The binder covers a patch of the bacterial protein MocE made of strands, loops and short helical stretches. Leucine, methionine, isoleucine and proline side chains lie here among acidic residues and a few arginines. All structures and outcomes below are computed, and none has been checked by experiment.

Target sequence: MSSNWVEVCAAEEIDEEDVVRFDHEGRTFAVYRSPDDEYFATDGLCTHEQIHLADGLVMGDIIECPKHNGRFNYKTGQARGAPVCVNLRTYPVKVEAGSVFIGLS

Starting binder sequence: NLIIILIIIKILKMMMKKMVAKLGPSGLDKLQNPNNPNYYRFRALMQMYMYLKRYYLYYYYGVDEDGGDDEERRRRRRRRRRQ

This is the structural model for those sequences.
């Protein structure tokens, strides 16, 4: 069970419908803000290539990888079509006192 | 200058959002089909967006593919926000 909440950034630092990179203790993550101002997190690296998803395009509930058109639903981690077929790991996110926290185990 | 680059990044995102919205549900999927008449235009916009976004982050935060300590990036963001 995740009980380790780590501060990512101020919630306002993530633009609406966008993503930021978050590195913590040798791991890298992507943290998203949806069009509806909900926050989500996944592993930062695309499951197909070593390309960071924070450099990609957020459109609706989809994150598109920069290079090979790999697409994932960042809310669920689900791979959305070829060539990607391996889902992203997702992490719990909360917003408290204007800051975004990611739940790590 | 970095402010102008940020404005261009936002304009590029807006242009792509308009193209996707005009195609309705699954518009993003449709724009990834090479037979779509706007495929190459959308791809060009996306490549410019992603290039400028990486350029902006490199110069604004001083971070590249190796990544920096996330704590240091947070401190830099806080300092610049106060300015």
């Amino acid at each position: 069970m995740s009980s380790n909440w780590v501060e990512v950034c101020a919630a306002e630092e993530i633009d609406e419908e966008d993503v930021v990179r978050f590195d913590h203790e040798g791991r890298t993550f992507a943290v998203y803000r949806s069009p509806d101002d909900e926050y989500f997190a996944t592993d930062g690296l695309c499951t197909h290539e070593q390309i960071h998803l924070a450099d990609g395009l957020v459109m609706g509930d989809i994150i598109e990888c920069p290079k090979h058109n790999g697409r994932f639903n960042y809310k669920t981690g689900q791979a959305r079509g070829a060539p990607v077929c391996v889902n992203l790991r997702t992490y719990p996110v909360k917003v408290e006192a204007g800051s975004v926290f990611i739940g790590l185990s | 200058n970095l402010i102008i680059i940020l404005i261009i990044i936002k304009i590029l995102k807006m242009m792509m959002k308009k193209m996707v919205a005009k195609l309705g549900p699954s518009g993003l999927d449709k724009l990834q089909n090479p037979n779509n008449p706007n495929y190459y235009r959308f791809r060009a916009l996306m490549q410019m967006y992603m290039y400028l976004k990486r350029y902006y982050l490199y110069y604004y935060y001083g971070v590249d593919e190796d990544g920096g300590d996330d704590e240091e990036r947070r401190r830099r963001r806080r300092r610049r926000r106060r300015q």

The 83-residue minibinder meets the target with its first three helices. Each trial makes substitutions in the binder and is compared with the parent sequence, meaning the best design so far.

What does Y39F do in the third helix?

Prediction: The substitution is harmless. Removing the hydroxyl comes with a shift in the binder's pose, but neither ring holds a steady contact with the target. The parent sequence stays.

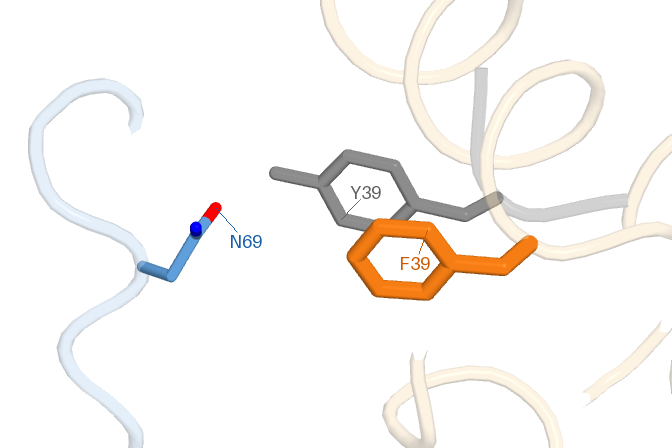
Y39F near target N69, with the old side chain in gray, the new one in orange and target residues in blue. These views use one predicted model apiece and draw its polar contacts as dashes; only those that persist from model to model count as bonds in the text.

How does R73D, a charge reversal in the fourth helix, fare?

Prediction: It is neutral and is not kept. Neither arginine nor aspartate engages the target, which probably explains why the charge matters so little.

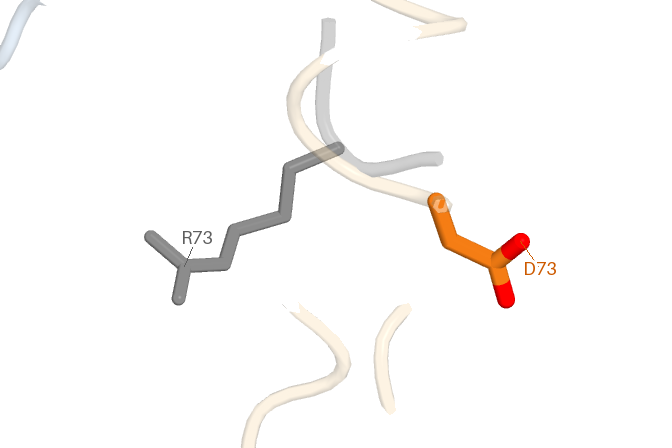
R73D, with the old binder laid onto the new pose and no target residue close enough to draw.

What happens with R43K in the third helix?

Prediction: The swap is harmless. The arginine hydrogen-bonds to target N69, while the shorter lysine finds no lasting partner, so that bond appears dispensable. The parent sequence is unchanged.

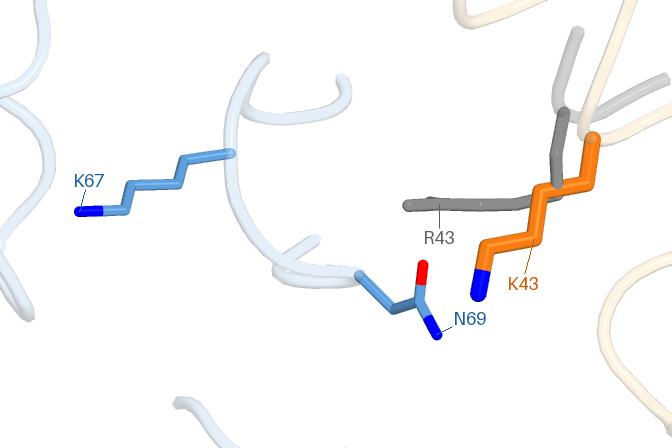
R43K beside target K67 and N69.

What about K53H, further along that helix?

Prediction: This one is harmful and is dropped. The lysine forms a salt bridge with target D18 and a hydrogen bond to the backbone of target A54. With histidine, the binder cannot be placed reliably. Shorter and mostly uncharged, histidine is probably unable to serve both partners.

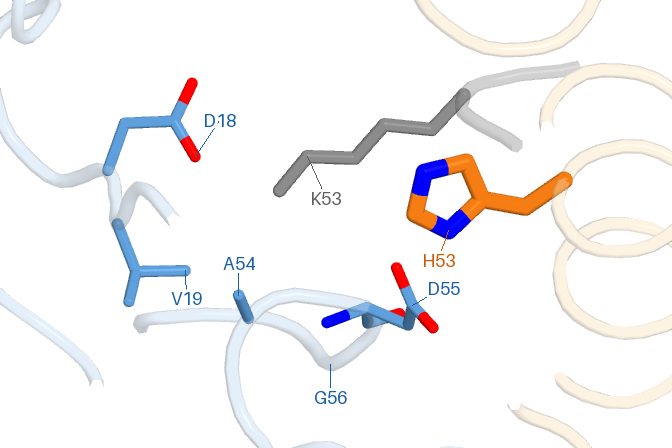
K53H among target D18, V19, A54, D55 and G56.

Does R81K matter, near the end of the fourth helix?

Prediction: It is harmless, with no real gain. The lysine rests against target E13, where the arginine has no steady contact, but this does not earn it a place in the parent sequence.

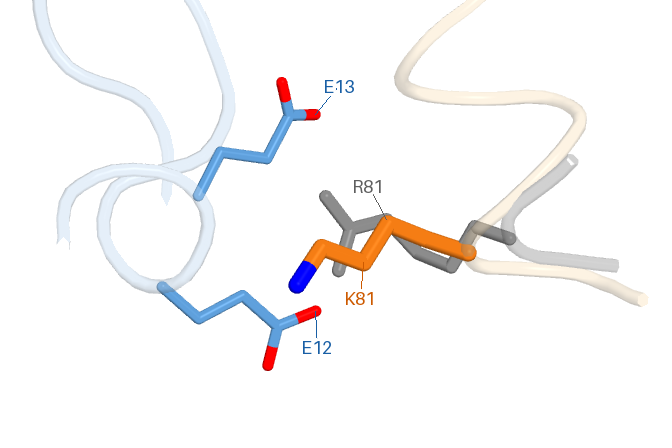
R81K near target E12 and E13.

How do M16K+R41E+Y51F fare together?

Prediction: The combination is harmful and is set aside. Binder M16, in the first helix, lies against target L57, whereas binder R41 and Y51 in the third have no steady partners. The variant has no dependable pose. Putting a charge against a leucine is a plausible cause, though the trial does not isolate it.

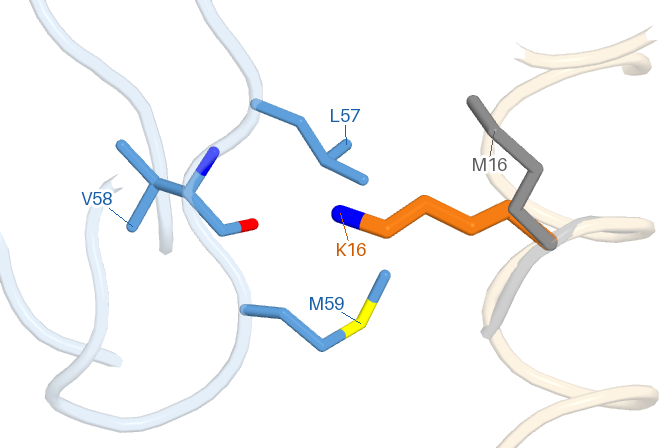
M16K near target L57, V58 and M59, with the variant laid onto the earlier design's pose.

What does R73Q do?

Prediction: Glutamine is harmless here, as aspartate is. It makes no stable contact either, and the position seems indifferent to charge. The starting design remains the parent sequence.

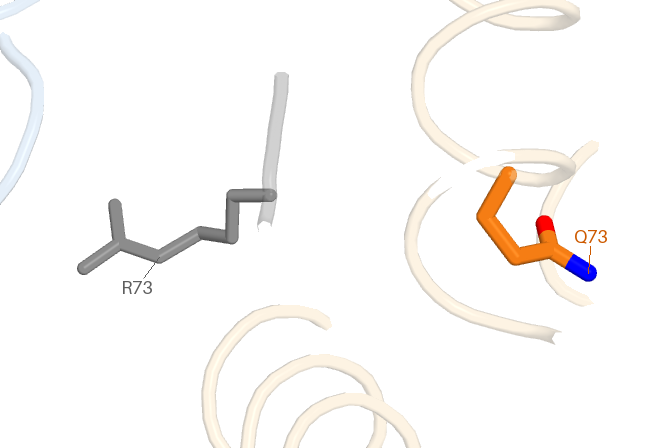
R73Q, with the old binder laid onto the new pose and no target residue within drawing range.

What comes of Q32H+D70N?

Prediction: The pair is helpful and enters the parent sequence. In the second helix, binder Q32 hydrogen-bonds to target E64 and R71. Histidine keeps the bond to E64 and lays its ring against target E64, N69 and R71. In a binder loop, the previously unengaged position 70 now touches target F22 and hydrogen-bonds to the backbone of target D23. Binder D29 also gains a salt bridge with target R80. Broader packing and one less negative charge near an acidic surface could both contribute.

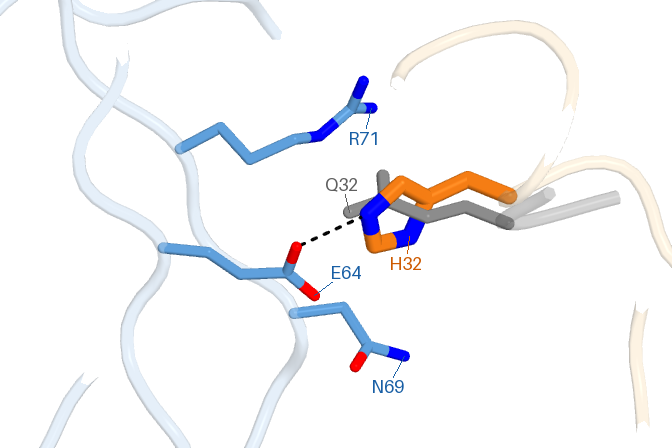
Q32H with target E64, N69 and R71.

Where does E71N+R77L in the fourth helix lead?

Prediction: These substitutions are harmless but are not adopted. Binder E71 only grazes target D23 and H24, and binder R77 forms a salt bridge with target E13. Neither replacement holds a contact, and the bridge from binder R54 to target D55 also disappears. Those bridges seem to contribute little.

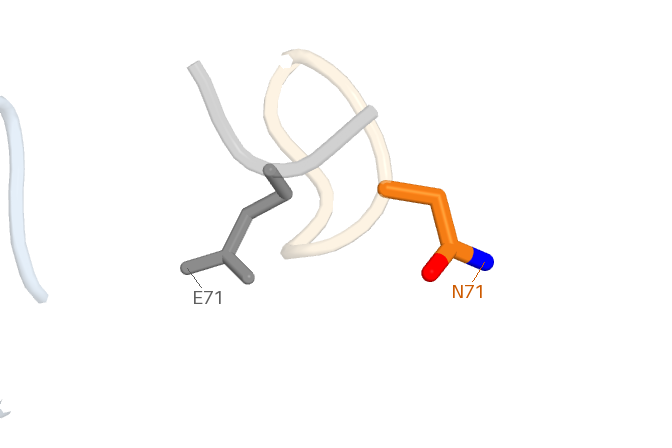
E71N, with the old binder laid onto the new pose and no target residue near enough to show.

How does the design respond to H32Y+R78K?

Prediction: The effect is neutral, so H32 stays. Tyrosine preserves the hydrogen bond to target E64 and the packing on target R71, though not the packing on target E64 and N69. The new lysine just brushes target E13. Elsewhere, binder M50 reaches target E64, and binder E65 makes a backbone hydrogen bond with target R21. Either polar ring seems to suit position 32.

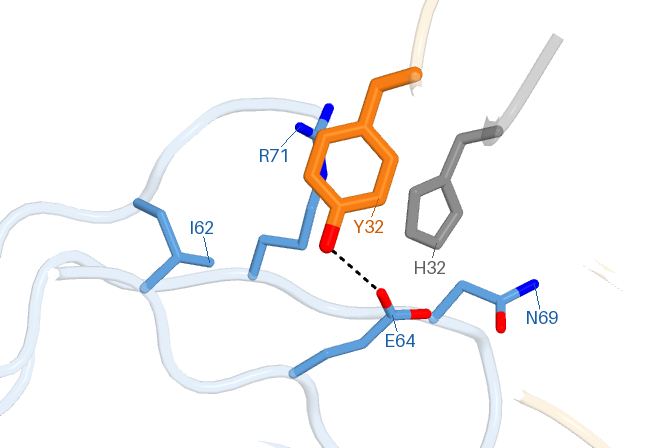
H32Y among target I62, E64, N69 and R71.

What is the effect of R54A+N70Y+R74E?

Prediction: Together they are harmless, and the parent sequence stands. Alanine gives up the salt bridge to target D55. Tyrosine trades the asparagine's contacts for packing on target R21 and D23 and a hydrogen bond to the R21 backbone. Glutamate at 74 loses the arginine's contact with target F22 and only skims target R21. This edge of the interface appears adaptable, although gains and losses may cancel.

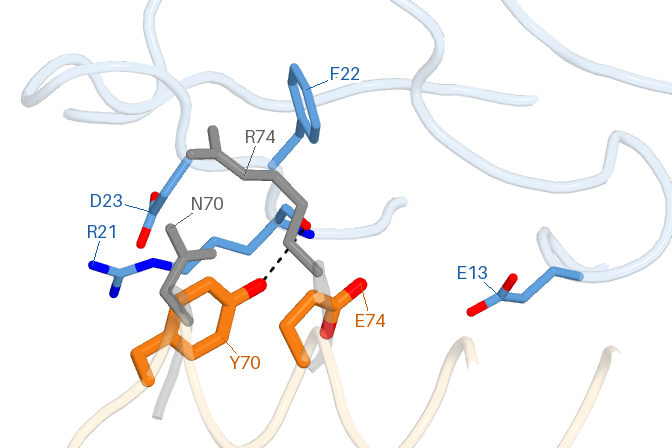
R74E and N70Y near target E13, R21, F22 and D23, with the old binder laid onto the new pose.

What about M16W+K17I in the first helix?

Prediction: The pair is severely harmful and is discarded. In the parent sequence, binder M16 sits on target L57, while binder K17 pairs with target E17 and leans on target M59. No trustworthy pose emerges for the variant. Tryptophan may be too bulky, and isoleucine cannot form a salt bridge, but their shares of the damage are unknown.

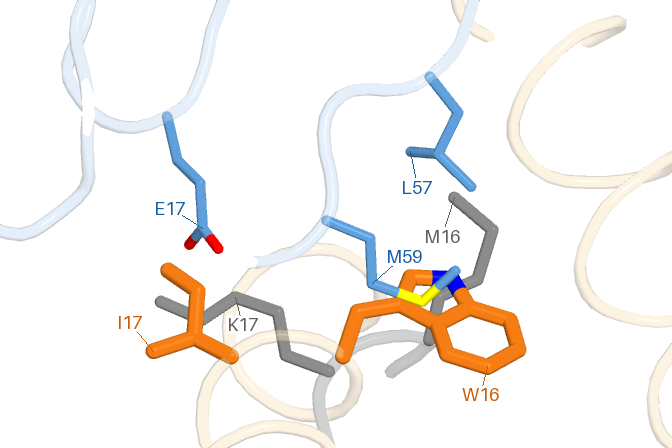
K17I and M16W beside target E17, L57 and M59.

How does K13M+R43G turn out?

Prediction: It is harmful and goes no further. Binder K13 hydrogen-bonds to the backbone of target E17 and V58 and lies against target L57. Methionine has no amino group to donate those bonds and makes only faint contact. Glycine removes a marginal touch on target N69 and may loosen the third helix. New contacts from binder R74 to the target V8 backbone and from binder R81 to target E13 do not compensate. The lost lysine is the likelier cause, though it is not tested alone.

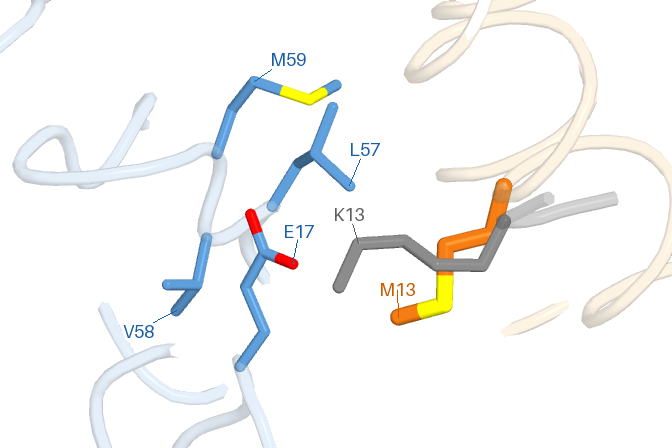
K13M with target E17, L57, V58 and M59.

What do R43Y+Y49M do to the third helix's contacts?

Prediction: They are harmful overall and are not retained. The new tyrosine hydrogen-bonds to target E64 and packs against it and target N69, while methionine takes over the contact with target L57. But the pose moves. Binder K13 exchanges its backbone hydrogen bonds for a salt bridge with target D18, and binder D29 loses target R80. Binder F42 and M46 gain packing, yet the displaced polar contacts seem to matter more.

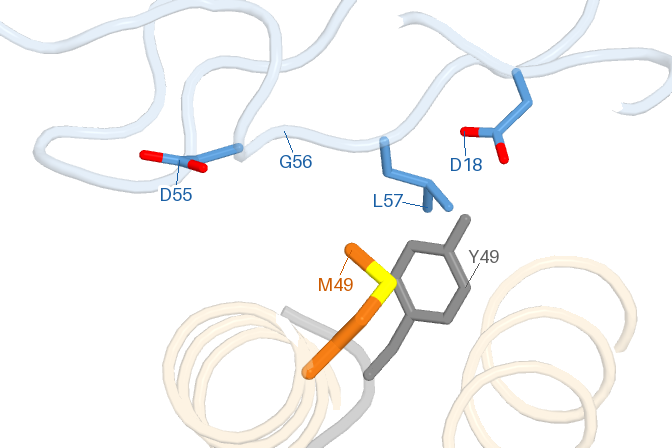
Y49M near target D18, D55, G56 and L57.

What happens with M50F, in the same helix?

Prediction: Phenylalanine is helpful and is carried forward. It touches the same target residues as methionine, G56, L57 and P66, but a broad, rigid ring probably covers that nonpolar surface more fully. Binder L28 and H32 also gain packing and a hydrogen bond, respectively, with target R71, and binder R81 meets target E13.

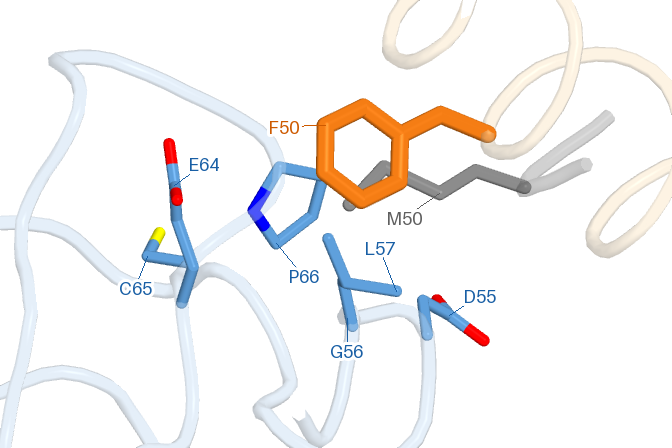
M50F with target D55, G56, L57, E64, C65 and P66.

And F50V+E65G?

Prediction: This combination is harmful, so F50 remains. Valine reaches target P66 but neither G56 nor L57, and the loop glycine loses only a glancing contact with target R21. Binder R43 and M46 pick up target E64, while binder K17 loses its packing on target E17 and binder H32 its bond to target R71. Valine is probably too small, though glycine may also contribute.

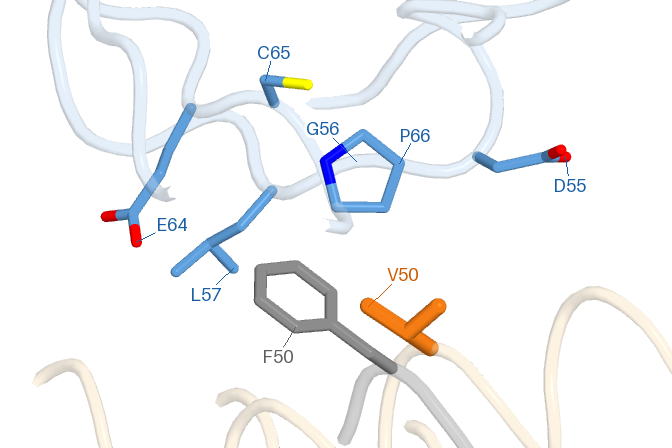
F50V with target D55, G56, L57, E64, C65 and P66.

What follows from M46L+Y59Q+D69T?

Prediction: The set is helpful and becomes the parent sequence. In the third helix, leucine packs on target L57 just as methionine does. Binder positions 59 and 69 have no steady contact before or after. The binder's own L57 now meets target D55, and binder R73 no longer sits near the like charge of target R21, but binder N70 loses target F22 and D23. These contacts do not clearly explain the gain or single out a substitution.

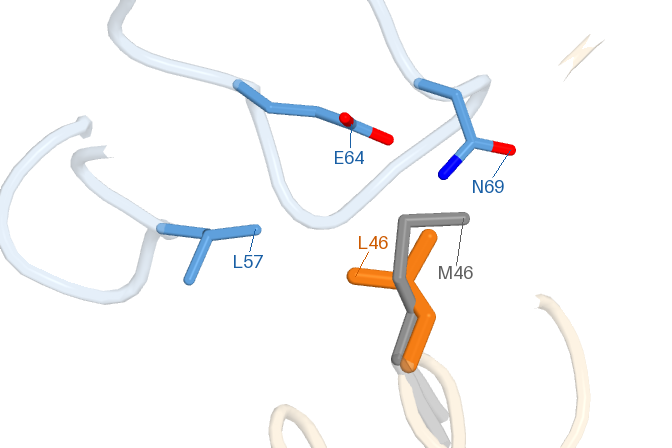
M46L near target L57, E64 and N69.

The best design carries Q32H+M46L+M50F+Y59Q+D69T+D70N. It is predicted to be far better than the start, with a confidently modelled interface.

Final binder sequence: NLIIILIIIKILKMMMKKMVAKLGPSGLDKLHNPNNPNYYRFRALLQMYFYLKRYYLYQYYGVDEDGGTNEERRRRRRRRRRQ

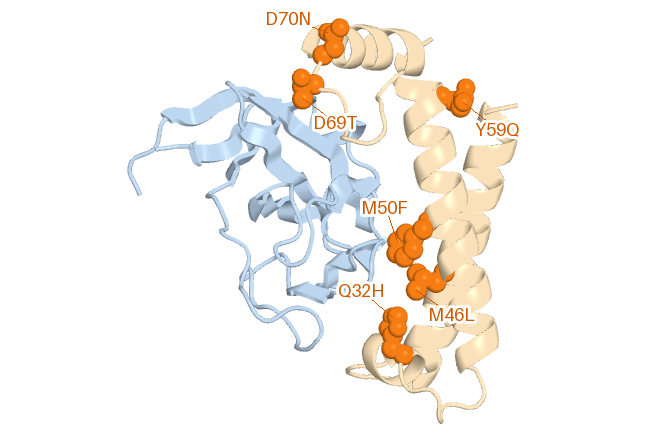
The whole final complex, with the target in pale blue, the binder in pale orange and side chains that differ from the start as orange spheres.

The predictions favor a hydrophobic cover over target L57, supplied by binder M16, L46, Y49 and F50. Position 50 has the clearest evidence for a large aromatic side chain, which also spans target G56 and P66. Binder V20 and L28 extend the cover to target M59 and I62, though neither is varied here.

Around that core, the predictions favor lysines at binder positions 13, 17 and 53, where they reach target backbone and the acidic E17 and D18. Binder K10, also untested, pairs with target D15. On the other flank, a hydrogen-bonding ring at binder position 32 suits target E64 and R71, alongside binder D29 bridging to target R71 and R80.

The changes to avoid, mostly inferred from combined substitutions, are replacing the lysines at 13, 17 or 53, putting a charge or a very bulky ring at 16, shrinking 50, and adding contacts that pull K13 off the target backbone. The fourth helix is predicted to tolerate every substitution tried in it.